The target is a carrier domain-containing protein from Halieaceae, and the sequence used here may be just one domain of it. The binding site combines a helical stretch rich in acidic residues, some exposed hydrophobic side chains and a neighboring loop.

Target sequence: MADYQSCLAFLCELLQKYNRKRVMINENTGLVTDLGLSSLEVMEVIEQIEDHYDISIPLNILPDVNTVADLARKIRDINS

The starting design is a 94-residue minibinder: DEEELEKIFEEMAREINRAIKEVIKEFFDYIYENGLKLTPELVIKLIRAIRRAVLKILKRYVKKYGLPEEIVEKWAKFILSILLFYEDYLYALL

Computed backbone of the complex, before any changes:
């Protein structure tokens, strides 16, 4: 079972691959607004999370996910 | 040009449709041949297999034709709508 802090740590490390703007990545970082992820990049990130946790993340949650914290909470909830 | 992009999109869409049908067929053939029951774990594997196949095709077309970012975003949103449809449908089987 993944807790919030472990999910957050994993996401911050994963998202460094997409950190073209070299911003500080923390729980408040916006996936689109701060990192500028495209729709394809978001789906790639989701795939990598699914592979790491061996889970399926419903894509219908994406409208509710704006920040790293939002995504971490969804991952925790799916693993709970 | 717009006409050429439409032709490429239709080609990709046909390939995606065939890939989804093949993945689903292979999945259910495997279930029937082995006397398995449809479980949440198997449905999750099917959903992930469909996503993997579809995203792989999109990425191949983006690279092959050097699609501009605006076009890639439009096609990725279309792809997202297809994936949303299949995940809703497949989860409903449980």
């Amino acid at each position: 079972m993944a807790d919030y802090q472990s999910c957050l740590a994993f996401l911050c490390e994963l998202l460094q691959k997409y950190n073209r703007k070299r911003v500080m990545i923390n729980e408040n970082t916006g996936l689109v607004t701060d990192l500028g992820l495209s729709s394809l990049e978001v789906m790639e990130v989701i795939e990598q999370i699914e592979d790491h946790y061996d889970i399926s993340i419903p894509l219908n949650i994406l409208p509710d996910v704006n920040t790293v914290a939002d995504l971490a909470r969804k991952i925790r909830d799916i693993n709970s | 040009d717009e006409e050429e992009l439409e032709k490429i999109f239709e080609e990709m869409a046909r390939e995606i449709n065939r890939a989804i049908k093949e993945v689903i067929k292979e999945f259910f053939d495997y279930i029937y041949e082995n006397g398995l029951k449809l479980t949440p774990e198997l449905v999750i594997k099917l959903i992930r297999a469909i996503r993997r196949a579809v995203l792989k095709i999109l990425k191949r077309y983006v690279k092959k034709y050097g699609l501009p970012e605006e076009i890639v975003e439009k096609w990725a949103k279309f792809i997202l709508s297809i994936l949303l449809f299949y995940e809703d449908y497949l989860y409903a089987l449980l």

All structures and binding effects described here are computed predictions, not measurements. Each mutant is compared with the parent sequence, meaning the best design so far, and substitutions always refer to the binder.

## Mutant 1: R51E

Binder R51, on helix 2, forms a salt bridge with target E50, hydrogen bonds to the target's I57 backbone and packs against its L59. With glutamate here, the design underperforms badly in silico. Those contacts vanish and E51 sits near target E50, so repulsion has probably replaced attraction. The parent stays.

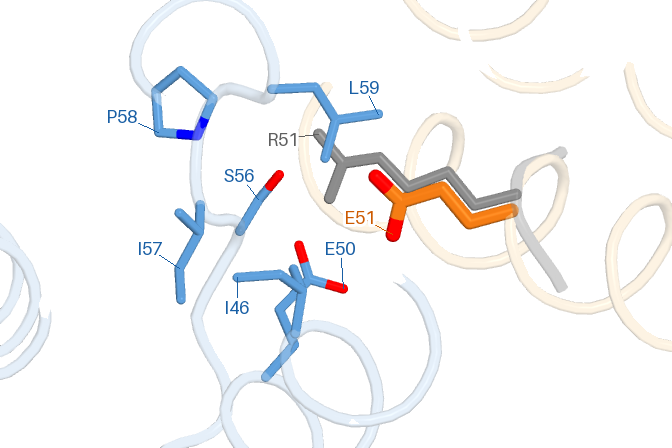
R51E near target E50, I57 and L59, with the old side chain gray, the new one orange and target residues blue. Here and below, any dashes link polar atoms that lie close in one sampled model; the description keeps to bonds found in a majority of the models.

## Mutant 2: R52H and A76D

Binder R52 pairs with target D51, while A76 on helix 3 rests against target S39 and L40. The double mutant underperforms by a wide margin in silico and is dropped. Its placement on the target is uncertain. Losing a positive charge or pushing a carboxylate against leucine could each be responsible.

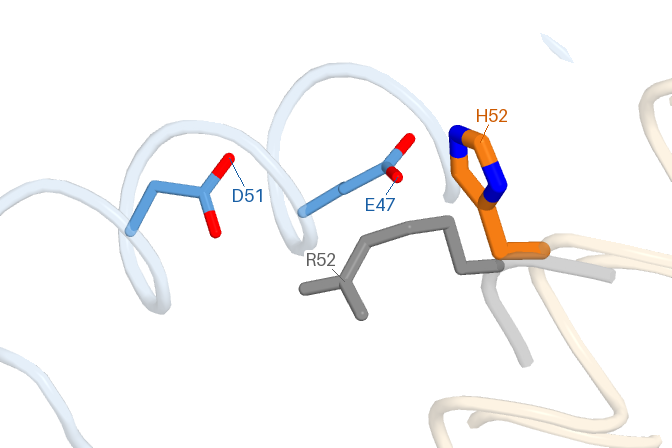
R52H near target E47 and D51, with the mutant overlaid on the parent's pose.

## Mutant 3: R48N and E73A

Binder R48 makes salt bridges with target D51 and D54, and E73 hydrogen bonds to the side chain and backbone of target S39. In silico, this mutant underperforms the parent, which is retained. N48 hydrogen bonds to target E50 instead, and A73 has no stable partner. Binder R52 gains a salt bridge to target E50, apparently too little compensation for weakening both ends of the interface.

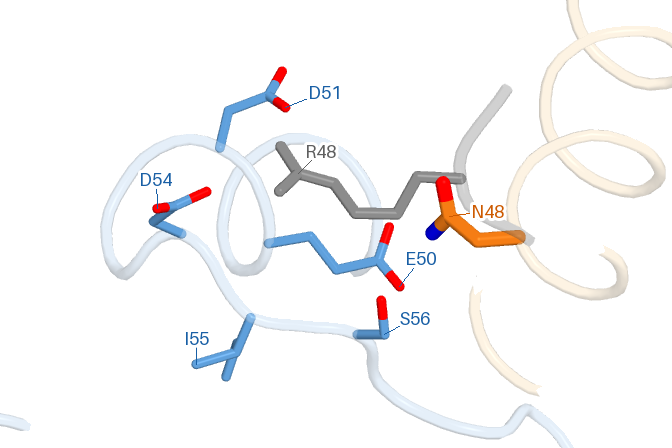
R48N alongside target E50, D51 and D54.

## Mutant 4: E73T

Here the binder's hydrogen-bonding partner for target S39 changes alone. The result heavily underperforms in silico and is discarded. No reliable bound arrangement emerges; threonine is probably too short to reach the serine as glutamate does.

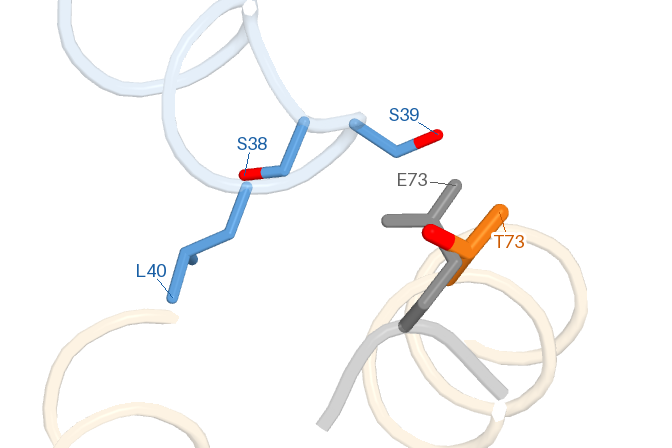
E73T beside target S38, S39 and L40.

## Mutant 5: A76I and L83I

Binder A76 lies against target S39 and L40, and L83 against target L59. This pair markedly underperforms in silico, so neither is kept. I76 retains alanine's partners, but I83 only grazes target L59, and binder E73 loses its hold on target S39. The added bulk at 76 may shift helix 3, though the reshaped side chain at 83 could also matter.

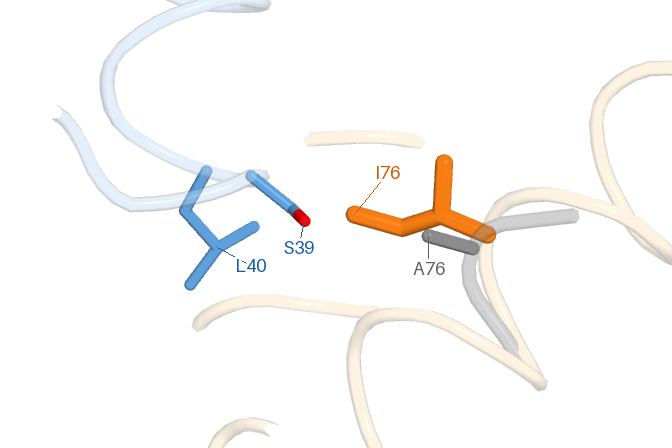
A76I by target S39 and L40, with the parent binder overlaid on the new pose.

## Mutant 6: R51E and K59R

Binder R51 engages target E50, I57 and L59, while K59 touches target L40 and forms a salt bridge with target E44. The combination underperforms in silico, leaving the parent in place. E51 again faces a like charge, while R59 pairs with target E44 and E47. The deficit is smaller than with R51E alone, suggesting that arginine at 59 recovers some ground.

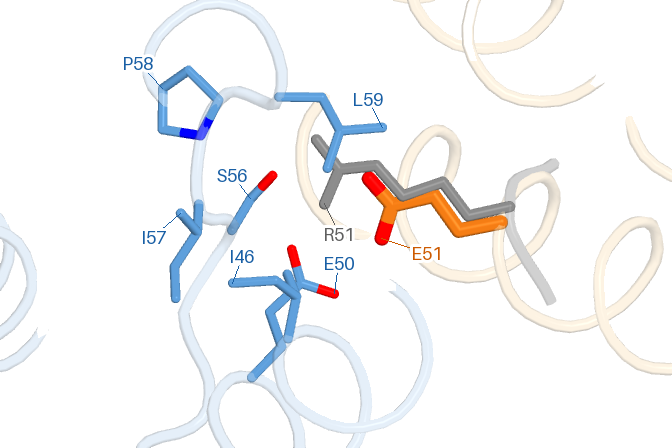
R51E among target E50, S56, I57 and L59.

## Mutant 7: R51K

Lysine replaces the binder arginine that contacts target E50, I57 and L59. This mutant strongly outperforms in silico and becomes the parent sequence. K51 preserves those interactions and adds a hydrogen bond to target S56. Nearby, binder R48 gains a hydrogen bond to the target's E50 backbone and packs against its D54. The compact ammonium group probably fits this polar spot better than arginine's broad guanidinium, at the same charge.

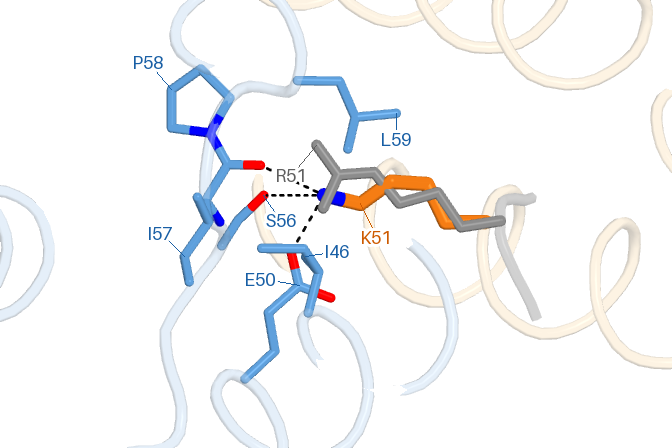
R51K with target E50, S56, I57 and L59.

## Mutant 8: N17H

Binder N17, on helix 1, has no lasting contact with the target. Histidine performs about level with the parent in silico and is not adopted. It makes no steady contact either, and the loss of packing between binder L58 and target L40 has little apparent cost.

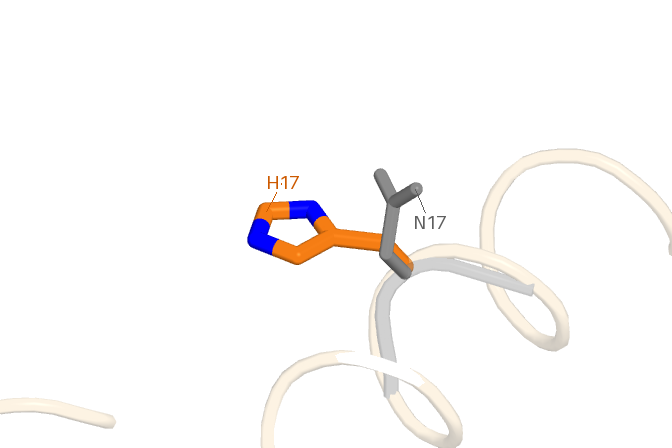
N17H, with no target residue close enough to draw.

## Mutant 9: L84F

Binder L84, on helix 3, packs against target L59 and N60. Phenylalanine underperforms in silico and is set aside. The ring keeps only target N60, and binder I79 loses contact with target M43. An aromatic group may be too large to nestle beside the target's leucine.

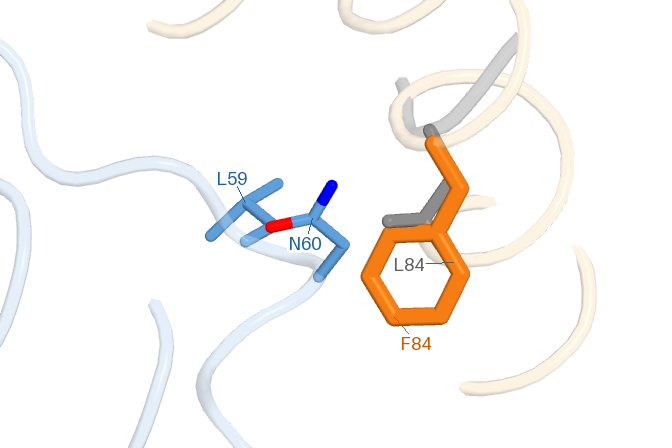
L84F next to target L59 and N60.

## Mutant 10: I31L and E87Q

Binder I31 on helix 1 does not steadily touch the target, whereas E87 packs against target P58 and L59 and hydrogen bonds to the L59 backbone. Together the substitutions underperform severely in silico, and the parent stands. L31 remains away from the interface. Q87 keeps the backbone bond and hydrogen bonds to target N60, but stops packing on target L59. These modest changes do not readily explain so large a drop.

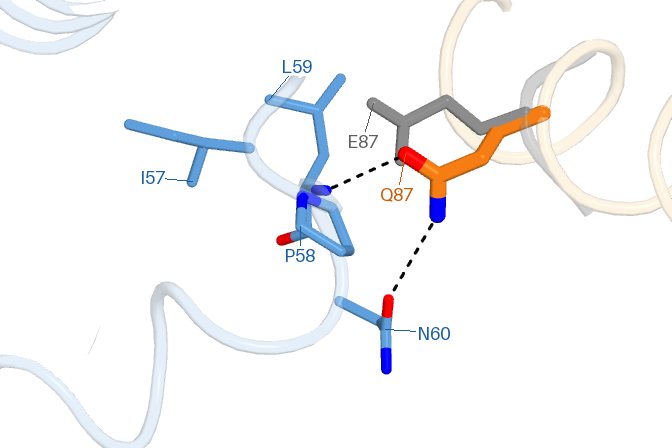
E87Q near target P58, L59 and N60.

## Mutant 11: V54A and L84I

Binder V54 on helix 2 has no steady target partner, and L84 contacts target L59 and N60. The mutant outperforms in silico, so both substitutions enter the parent sequence. I84 keeps both partners, A54 gains none, and binder I79 loses target M43. The contacts offer no clear explanation, and neither substitution can be credited alone.

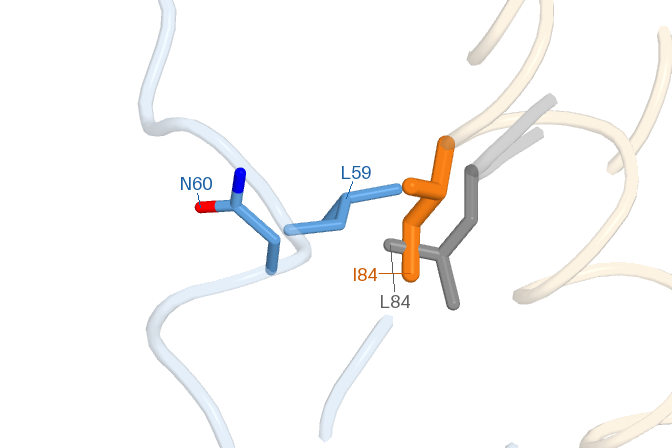
L84I against target L59 and N60.

## Mutant 12: P68G

Binder P68 sits in a loop without stable target contacts. In silico, glycine roughly matches the parent, which remains unchanged. G68 also stays clear of the target, and the extra flexibility seems to matter little.

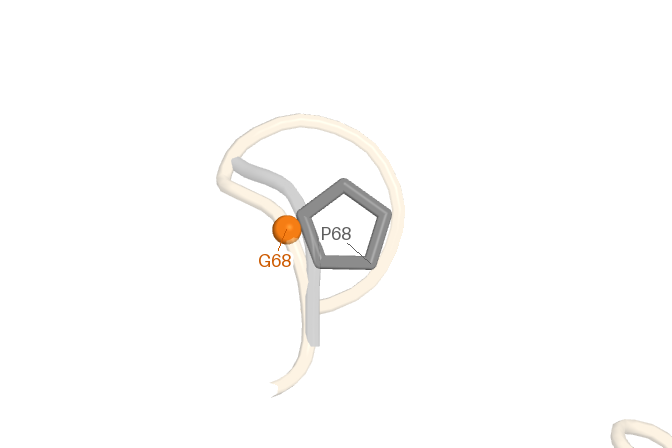
P68G, with no target residue within drawing range.

## Mutant 13: R52A and E73K

Binder R52 supplies a salt bridge to target D51, and E73 the hydrogen bonds to target S39. Changing both gives a design that greatly underperforms in silico and is not kept. A52 merely brushes target E47, and K73 hardly reaches target S39. Alanine cannot form the salt bridge and lysine cannot accept hydrogen bonds, so both may contribute.

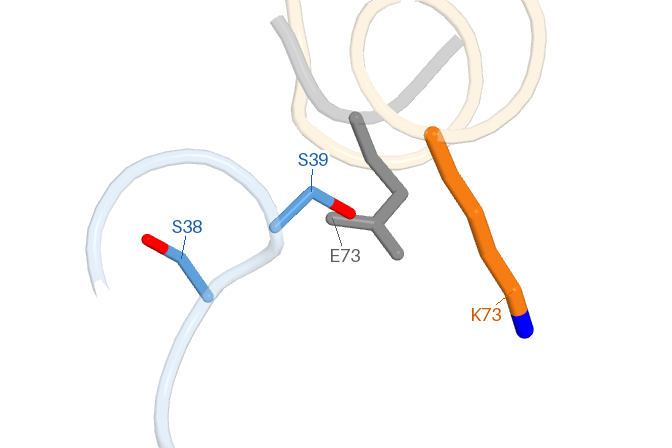
E73K near target S38 and S39.

## Mutant 14: K51N and K59Y

Binder K51 contacts target E50, S56, I57 and L59, and K59 contacts target L40 and E44. This mutant underperforms sharply in silico, and the parent carries on. The model cannot settle on a convincing complex, plausibly because both substitutions remove a positive charge facing a target glutamate.

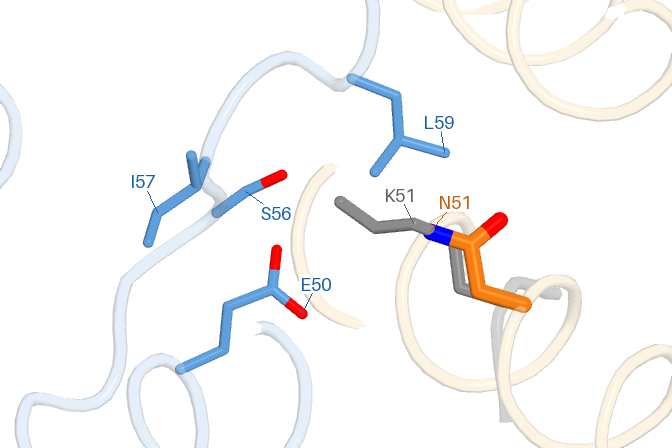
K51N in the vicinity of target E50, S56, I57 and L59.

## Mutant 15: R48V and R52Y

Binder R48 pairs with target D51 and D54 and hydrogen bonds to the target backbone at E50 and I55, while R52 also pairs with target D51. In silico the mutant underperforms substantially, so it is discarded. V48 only packs against target S56, and Y52 against target E47. Such packing seems a poor trade for salt bridges on this acidic surface.

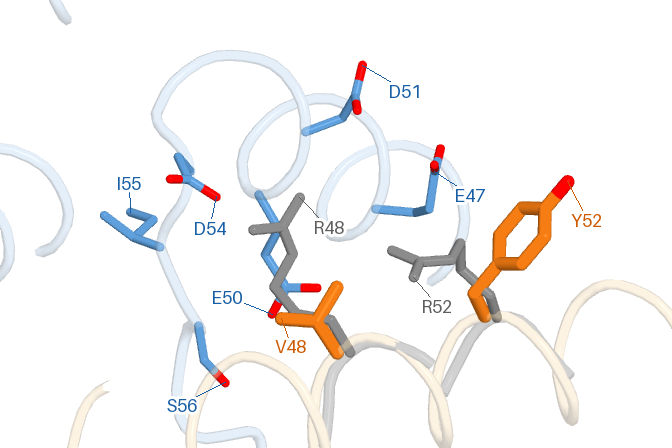
R48V and R52Y near target E47, D51, D54 and S56.

## Mutant 16: A76P and L80R

Binder A76 contacts target S39 and L40, and L80 contacts target M43 and L59. The pair underperforms in silico and is not carried forward. P76 keeps alanine's contacts, while R80 keeps target L59 but exchanges M43 for L62. Proline may strain helix 3, and arginine brings charge into a hydrophobic patch; their effects cannot be separated.

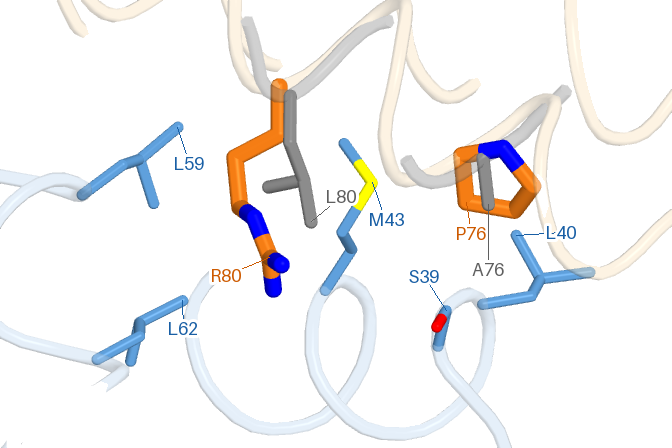
A76P and L80R facing target S39, L40, M43, L59 and L62.

## Mutant 17: K51R

Binder K51, which contacts target E50, S56, I57 and L59, reverts to arginine with A54 and I84 in place. The reversion underperforms by a large margin in silico, so lysine stays. R51 lacks the hydrogen bond to target S56, and binder R48 loses its packing on target D54 and S56 and its bond to the I55 backbone. This supports the idea that lysine also helps its neighbor seat against the loop.

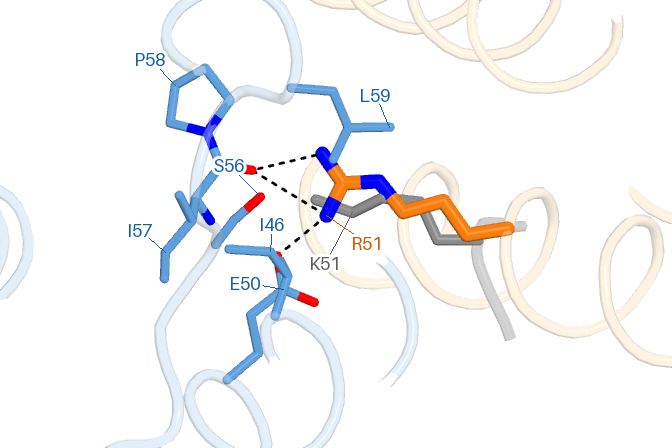
K51R beside target E50, S56, I57 and L59.

## The resulting design

The best design overall is mutant 11, carrying R51K, V54A and L84I: DEEELEKIFEEMAREINRAIKEVIKEFFDYIYENGLKLTPELVIKLIRAIKRAALKILKRYVKKYGLPEEIVEKWAKFILSILIFYEDYLYALL

It far outperforms the starting design in silico, and its interface is predicted with confidence.

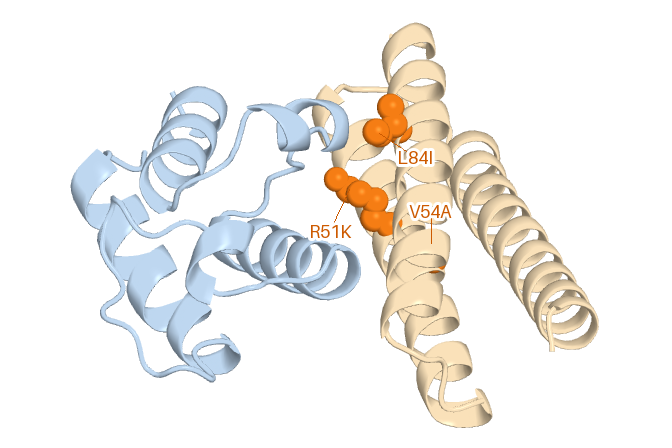
The whole final complex, with the target pale blue, the binder pale orange and side chains that differ from the start as orange spheres.

## What this target wants

The predictions favor positive charges along binder helix 2: arginines at 48 and 52 for target D51 and D54, and a basic residue at 59 for target E44. The clearest preference is lysine at binder 51, where it reaches target E50, S56 and the I57 backbone.

On binder helix 3, they favor glutamate at 73 for target S39 and aliphatic side chains at 80, 83 and 84 around target M43 and L59. Alanine at 76 and glutamate at 87 look worth keeping, although both were changed only in double mutants. Binder positions 17 and 68 appear tolerant.

The models argue against an acidic residue or even arginine at binder 51, stripping charge from the basic face of helix 2, shortening the side chain at 73, and placing phenylalanine at 84.